Interviewer: The target is an acyl carrier protein from Paenibacillus: MDIGNQVRMLMSVDGCGILQAGEIQDTRTLYDIGLDSLRFMELVILLEERFGIELPDDILEVEPETMVSDIIGAVEACLIKKREQSSYGLTGDEANG

The starting binder is a nanobody: QVQLVESGGGPVEAGGSLRLSCAASGRTSSFYARAWFRQAPGKEREFLSVLLSPFGIASIADSVKGRFTMSRDPAKITVYLQMNGLKPEDTAVYYCAAIELNPDINPRNPDEYDDWGQGTQVTVSS

Co-folded model of the target and the binder:
Amino acid sequence: MDIGNQVRMLMSVDGCGILQAGEIQDTRTLYDIGLDSLRFMELVILLEERFGIELPDDILEVEPETMVSDIIGAVEACLIKKREQSSYGLTGDEANG
Amino acid sequence: QVQLVESGGGPVEAGGSLRLSCAASGRTSSFYARAWFRQAPGKEREFLSVLLSPFGIASIADSVKGRFTMSRDPAKITVYLQMNGLKPEDTAVYYCAAIELNPDINPRNPDEYDDWGQGTQVTVSS
């Protein structure tokens, strides 16, 4: 899975950002890559649509020092939770174990 | 790789509360998922909770939902387990564990985790 590349693309000129995807490295901050609050809100929408996830409200508390890797990690965490819900299905987990 | 130290265990009466802490050191810039497990005598390690993201993305085992709450202090990279309504069956060694997040982990499986604390004993008397 190439989750990181898809997120960096959405942060780029091909999504809501101002840099080429190749300029967006995991250790750079959102501030450093030019994602202001408006562009970040757009990014959240793009991520939710692309990955079929709901990002938590706490993501709105993102700070300028938040790194690209932090956003990639949030997407990964949401996908892990989505998979857990699928693994539990509709039957076994409701039987208390 | 991170080093983990649990604290806050001890004896407590049934119905009481404890708050466990897990302090991390040696961190890299990468986010590590942080989990709580417990192991009662003669039983396998049981998943309790995991924090998967600094933005509060977390899971908690159904068996303790409503009684146990996970929280964090991002400035100190400390995670907490607040345990309320404690019962004698909660008696166990409680472990903090960590793993560098990746999309393929099963966070409920203790074998996924690379780093473990030494454990802290919780003993609930009736």

How does it sit?

Designer: Its CDR2 and CDR3 loops lie along a target helix. Numbering each chain sequentially, binder Leu52, Phe55, Ile57 and Leu101 cover a patch around target Ala74, Ala77 and Ile80, while polar contacts reach target Lys81, Arg83 and Glu84. All structures and outcomes here come from comparing computed models, not from measurement. Each candidate changes the reference, the best binder so far.

Interviewer: Asp104Thr and Asn106Thr change two CDR3 residues that graze target Arg83. Should this candidate bind worse than the reference?

Designer: Yes, it is predicted to bind far worse, with no reliable placement on the target. Aspartate and asparagine often stabilize turns, so the loop may lose its shape.

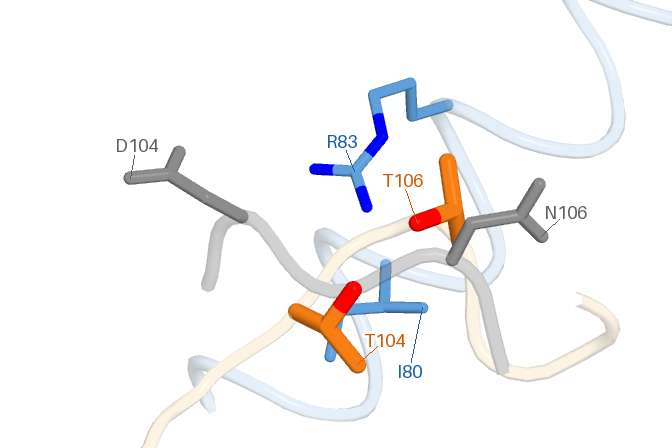
Asp104Thr and Asn106Thr on the earlier pose, with old side chains gray, new ones orange, and target Ile80 and Arg83 blue. In every panel, a dashed line is a polar contact in that particular model; a bond that most other predictions lack is treated as absent in the text.

Interviewer: Binder Leu52 rests on target Ala77 and Ile80, and binder Ser59 hydrogen-bonds to target Glu84. Is Leu52Lys with Ser59Leu an improvement?

Designer: No, it is a large predicted step backward, without a settled pose. The pair probably buries a charge and forfeits a hydrogen bond.

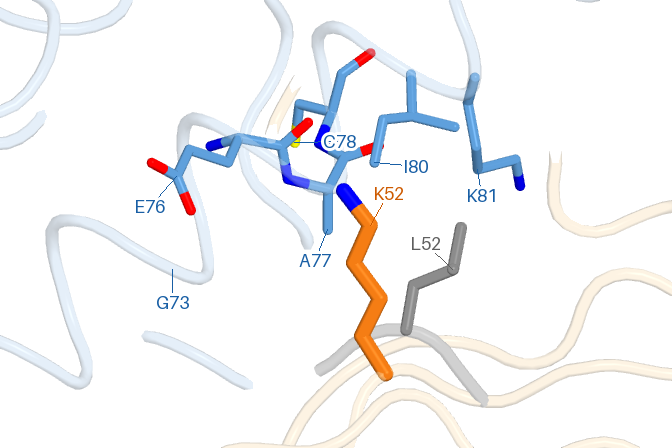
Leu52Lys on the earlier pose, near target Ala77 and Ile80.

Interviewer: Binder Ile99, in CDR3, has no consistent target contact. Does Ile99Thr weaken or strengthen the association?

Designer: It greatly weakens the modelled association, leaving the placement uncertain. The contacts don't explain this; perhaps isoleucine supports the loop from within.

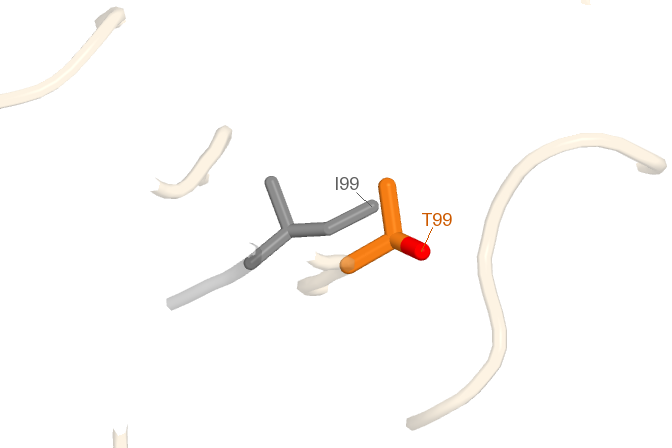
Ile99Thr, with no target residue close enough to draw.

Interviewer: Binder Pro103 touches target Ile3 and Glu76, and its backbone hydrogen-bonds to target Arg83. Does Pro103Val lose or gain affinity?

Designer: Neither, by prediction, so the reference stands. Valine keeps the backbone bond and touches target Leu79 instead, while binder Ile105 and Pro107 lose some packing. These differences may cancel out.

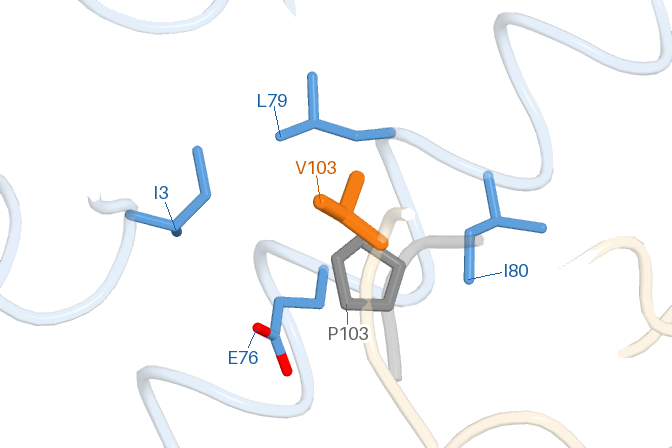
Pro103Val beside target Ile3, Glu76, Leu79 and Ile80.

Interviewer: Leu52Asp replaces the leucine on target Ala77 and Ile80, and Ala58Met changes a residue whose backbone bonds to target Lys81. Is the pair deleterious?

Designer: Yes, severely so in the prediction, which finds no dependable pose. A carboxylate likely suits that nonpolar patch poorly, though methionine may contribute.

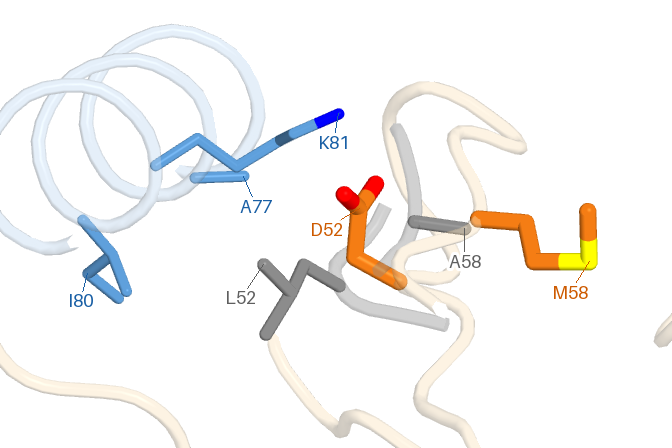
Leu52Asp and Ala58Met on the earlier pose, near target Ala77, Ile80 and Lys81.

Interviewer: Binder Ile57 nestles among target Pro56, Ala74, Ala77, Cys78 and Lys81. Is binding gained or reduced with Ile57Trp plus Leu52Lys, on the adjoining patch?

Designer: Predicted binding is sharply reduced, and no clear arrangement emerges. Tryptophan may be too bulky, but the charge at binder position 52 could be enough.

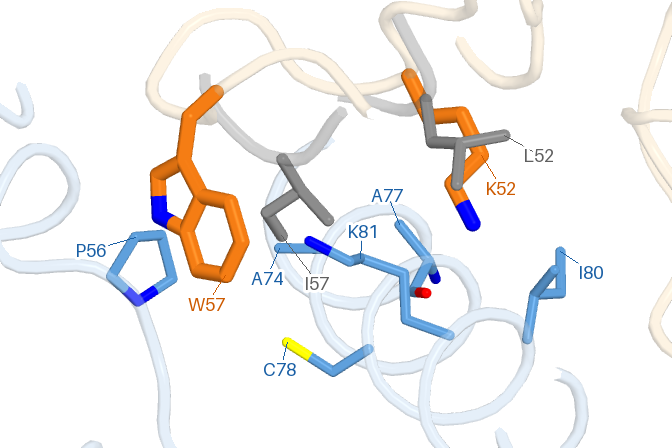
Ile57Trp and Leu52Lys on the earlier pose, near target Pro56, Ala77 and Ile80.

Interviewer: Ile57Val shortens that same isoleucine, Leu101Ile changes a contact with target Gly73, Ala77 and Ile80, and Glu112Asp alters a residue without a stable target partner. Should this bind worse?

Designer: Yes, far worse in the model, with the pose unresolved. Valine may underfill its niche, but the three effects can't be separated.

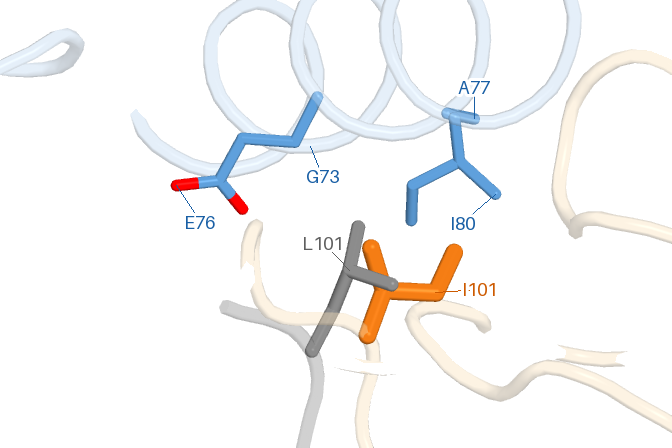
Leu101Ile beside target Gly73, Glu76, Ala77 and Ile80.

Interviewer: Is Ile57Val an improvement when paired with Pro103Glu, replacing the proline against target Ile3 and Glu76?

Designer: No, it is a large computed setback, with no reliable placement. Glutamate may repel target Glu76, and the shorter valine remains a suspect.

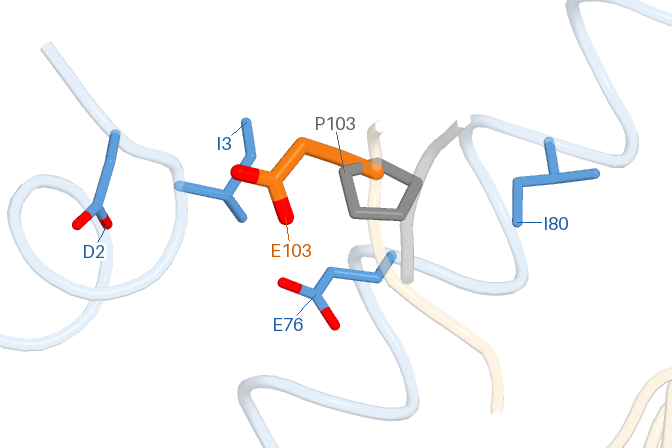
Pro103Glu near target Asp2, Ile3 and Glu76.

Interviewer: Pro54Lys changes a CDR2 residue with no lasting target contact. With it come Leu101Ile, over target Gly73, Ala77 and Ile80, and Pro103Val, by target Ile3 and Glu76. Do they weaken or strengthen the association?

Designer: They strengthen the predicted association, and this becomes the reference. Binder Lys54 forms a salt bridge with target Asp70, and binder Ile101 touches target Ile80. Binder Val103 meets target Ile3, Glu76 and Leu79 and keeps its backbone bond. Since Pro103Val alone is neutral, the salt bridge is a plausible contributor, though no candidate isolates it.

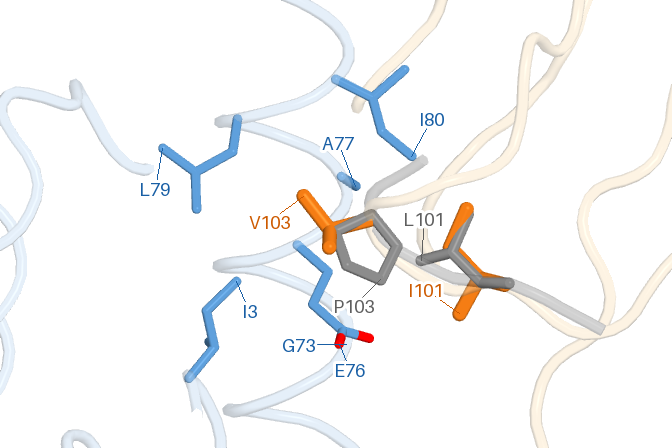
Pro103Val and Leu101Ile beside target Ile3, Glu76, Leu79 and Ile80.

Interviewer: Binder Ser53 brushes target Ala74 and Ala77, and binder Asn102 grazes target Glu76 and Ile80. Does Ser53His with Asn102Thr lose or gain affinity?

Designer: It loses much of its predicted affinity, along with any definite pose. Histidine may crowd the helix, or threonine may distort CDR3.

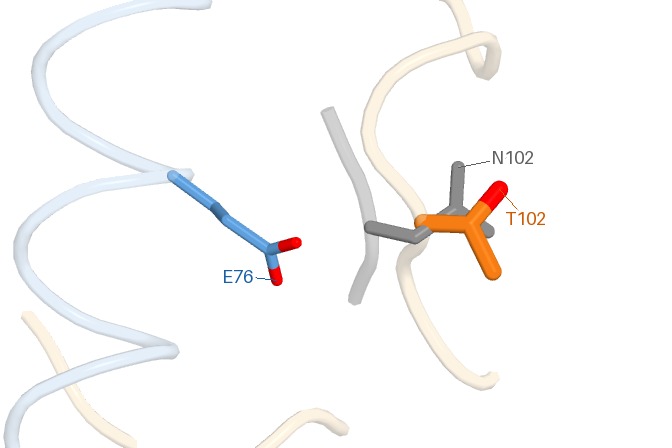
Asn102Thr on the earlier pose, beside target Glu76.

Interviewer: Ser53Gly removes that serine's side chain, Lys54Glu reverses the charge facing target Asp70, and Ile101Leu restores leucine by target Ile80. Is that deleterious?

Designer: Yes, heavily so by prediction, and the placement is uncertain. Repulsion from target Asp70 is a likely factor, and glycine may loosen CDR2.

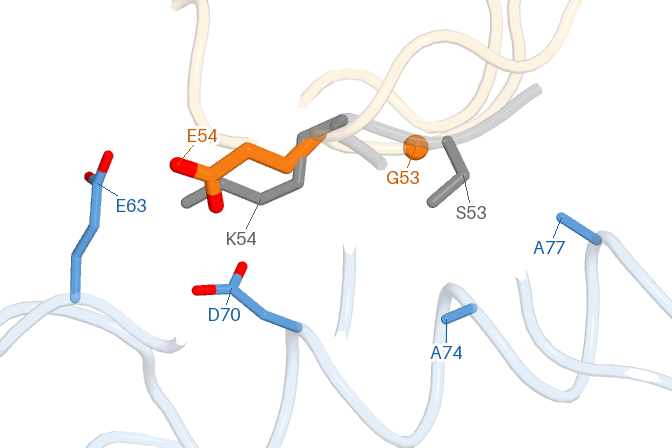
Lys54Glu and Ser53Gly on the earlier pose, near target Asp70, Ala74 and Ala77.

Interviewer: Binder Phe55 lies against target Ile59, Asp70, Ile71 and Ala74. Is binding gained or reduced with Phe55Gln?

Designer: Modelled binding is greatly reduced, with no convincing pose. A polar amide presumably cannot replace the ring against those mostly nonpolar neighbors.

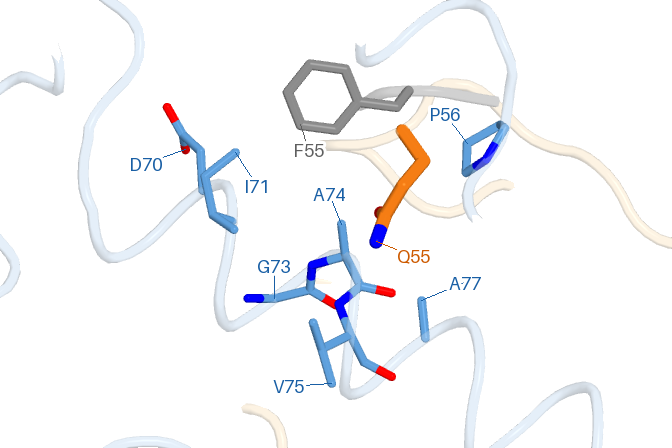
Phe55Gln on the earlier pose, near target Asp70, Ile71 and Ala74.

Interviewer: Consider Ser53Ile by target Ala74 and Ala77, Ala58Gln at the backbone bond to target Lys81, and Ile101Tyr against target Ile80. Should this bind worse?

Designer: Yes, it is expected to bind far worse, and its position is unresolved. All three add bulk, which a close fit may not accommodate.

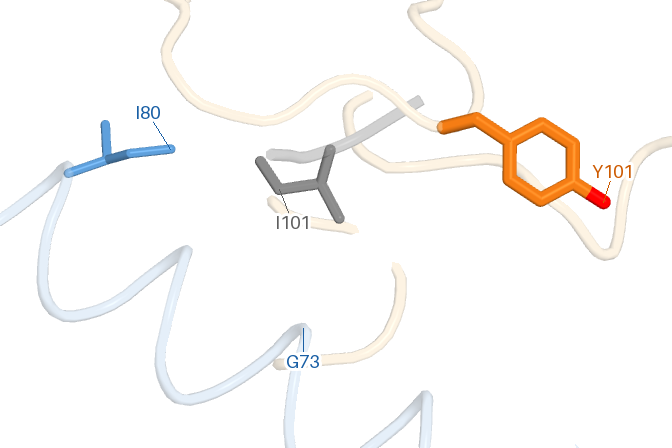
Ile101Tyr on the earlier pose, beside target Gly73 and Ile80.

Interviewer: Ser59Gly removes the serine that hydrogen-bonds to target Glu84. Is it an improvement?

Designer: No, it is a large predicted step backward. The binder shifts, and glycine only skims target Thr91. Binder Phe31 gains contact with target Asp70 and Ala74, but binder Lys54 loses its salt bridge, and binder Phe55 trades target Ile59 for Pro56. Serine probably helps keep the loop aligned.

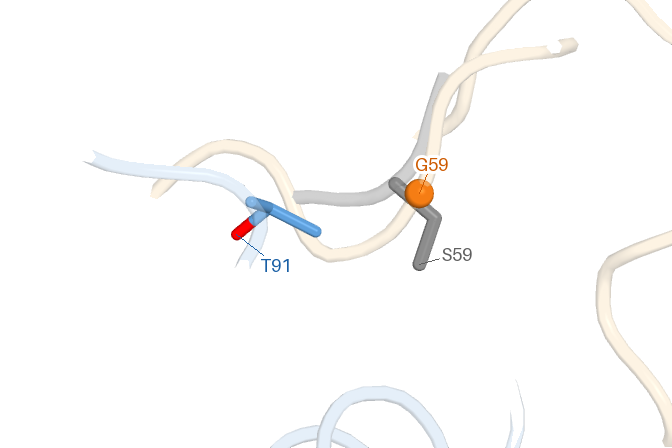
Ser59Gly near target Thr91, with the old binder laid onto the new pose.

Interviewer: Binder Ile105 touches target Ile80, and its backbone bonds to target Arg83. Does Ile105Val, with Ser53Ile by the two target alanines, weaken or strengthen the association?

Designer: It weakens the computed association greatly, leaving no dependable pose. Crowding at binder position 53 or thinner packing at 105 could be responsible.

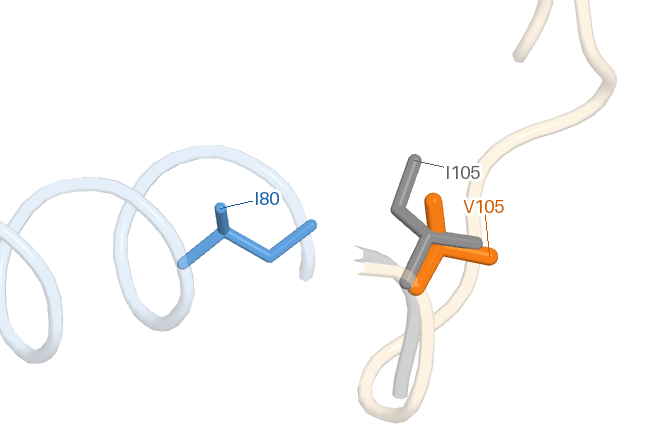
Ile105Val on the earlier pose, beside target Ile80.

Interviewer: Binder Pro107 rests on target Ile80, and binder Arg108 forms a salt bridge with target Glu84. Does Pro107Arg with Arg108Leu lose or gain affinity?

Designer: It loses predicted affinity. Binder Arg107 takes over the bridge, while Leu108 finds no regular partner. Moving the charge apparently fails to make up for proline's packing and rigidity.

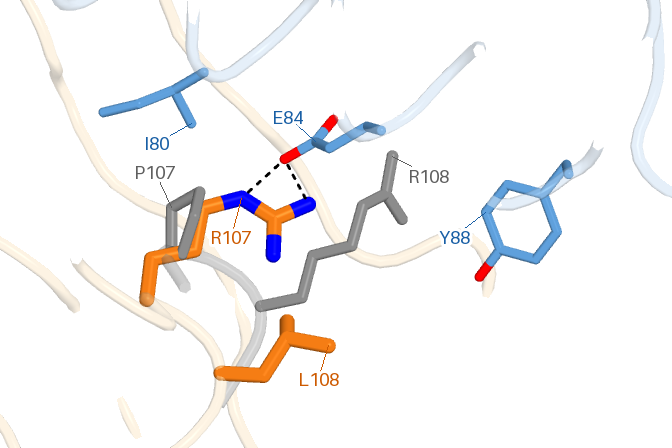
Pro107Arg and Arg108Leu near target Ile80, Glu84 and Tyr88.

Interviewer: Is Ser53Leu alone deleterious, given how lightly the serine touches target Ala74 and Ala77?

Designer: Yes, strongly so in the model, with no settled placement. Space is probably tight, consistent with the histidine and isoleucine candidates. The glycine candidate needs another explanation, such as flexibility or its accompanying changes.

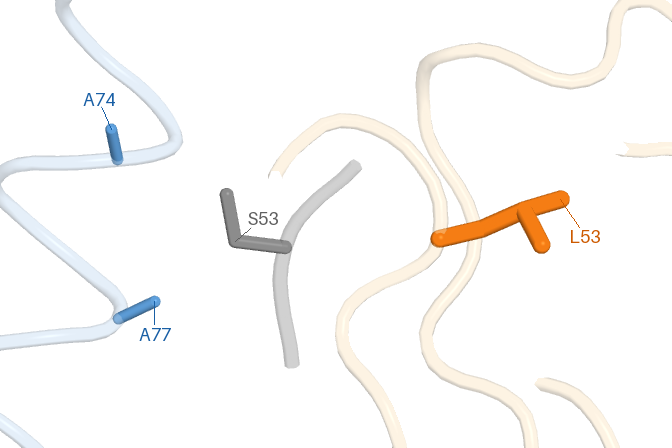
Ser53Leu on the earlier pose, beside target Ala74 and Ala77.

Interviewer: Binder Ala58 bonds through its backbone to target Lys81. Is binding gained or reduced with Ala58Thr?

Designer: Gained, by prediction, and this becomes the reference. The same bond persists, so the contacts don't explain it. Branched threonine may favor the extended backbone that presents the bond.

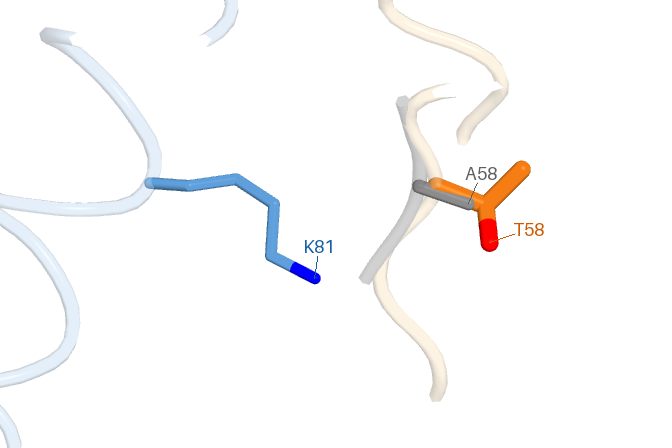
Ala58Thr beside target Lys81.

Interviewer: Ala33Pro changes a CDR1 residue with no consistent target contact, and Ile105Leu changes the residue touching target Ile80 and bonding to target Arg83. Should this bind worse?

Designer: No, it is predicted to bind better, and both changes are kept. Leucine retains both interactions. Binder Leu52 gains contact with target Ile80, and binder Ile101 with target Gly73 and Glu76, while binder Val103 leaves that glutamate. The loops may settle more snugly, but neither change can take sole credit.

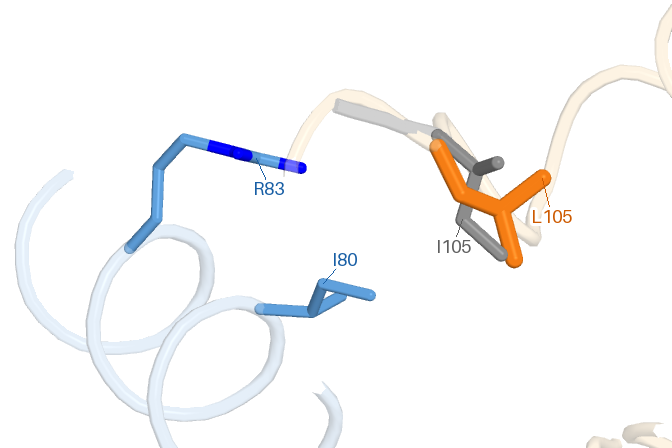
Ile105Leu beside target Ile80 and Arg83.

Interviewer: Which design is best overall?

Designer: The one carrying Ala33Pro, Pro54Lys, Ala58Thr, Leu101Ile, Pro103Val and Ile105Leu. Its interface is modelled with confidence, and it is predicted to bind far better than the start: QVQLVESGGGPVEAGGSLRLSCAASGRTSSFYPRAWFRQAPGKEREFLSVLLSKFGITSIADSVKGRFTMSRDPAKITVYLQMNGLKPEDTAVYYCAAIEINVDLNPRNPDEYDDWGQGTQVTVSS

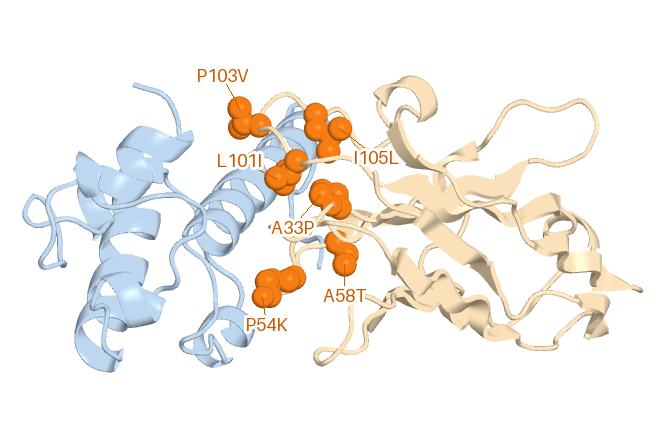
The whole final complex, with the target pale blue, the binder pale orange and the changed side chains as orange spheres.

Interviewer: What does this target want from a binder?

Designer: The predictions favor a closely fitted nonpolar center. Binder Leu52, Phe55, Ile57 and Ile101 cover the surface around target Ala74, Ala77 and Ile80, and binder Val103, Leu105 and Pro107 extend that cover.

Around it, they favor positive charges facing the target's acids: binder Lys54, Arg108 and framework Arg72 pair with target Asp70, Glu84 and Asp58, respectively. They also favor keeping the hydrogen bonds, from binder Ser59 to target Glu84, from the backbone of binder Thr58 to target Lys81, and from the backbones of binder Val103 and Leu105 to target Arg83.

Single changes in the binder argue against bulk at 53, a polar replacement for Phe55 or Ile99, and glycine at 59. Combined changes suggest, less firmly, avoiding charge at 52, acids at 54 or 103, resizing Ile57, and disturbing Asp104 and Asn106, even though that pair hardly meets the target.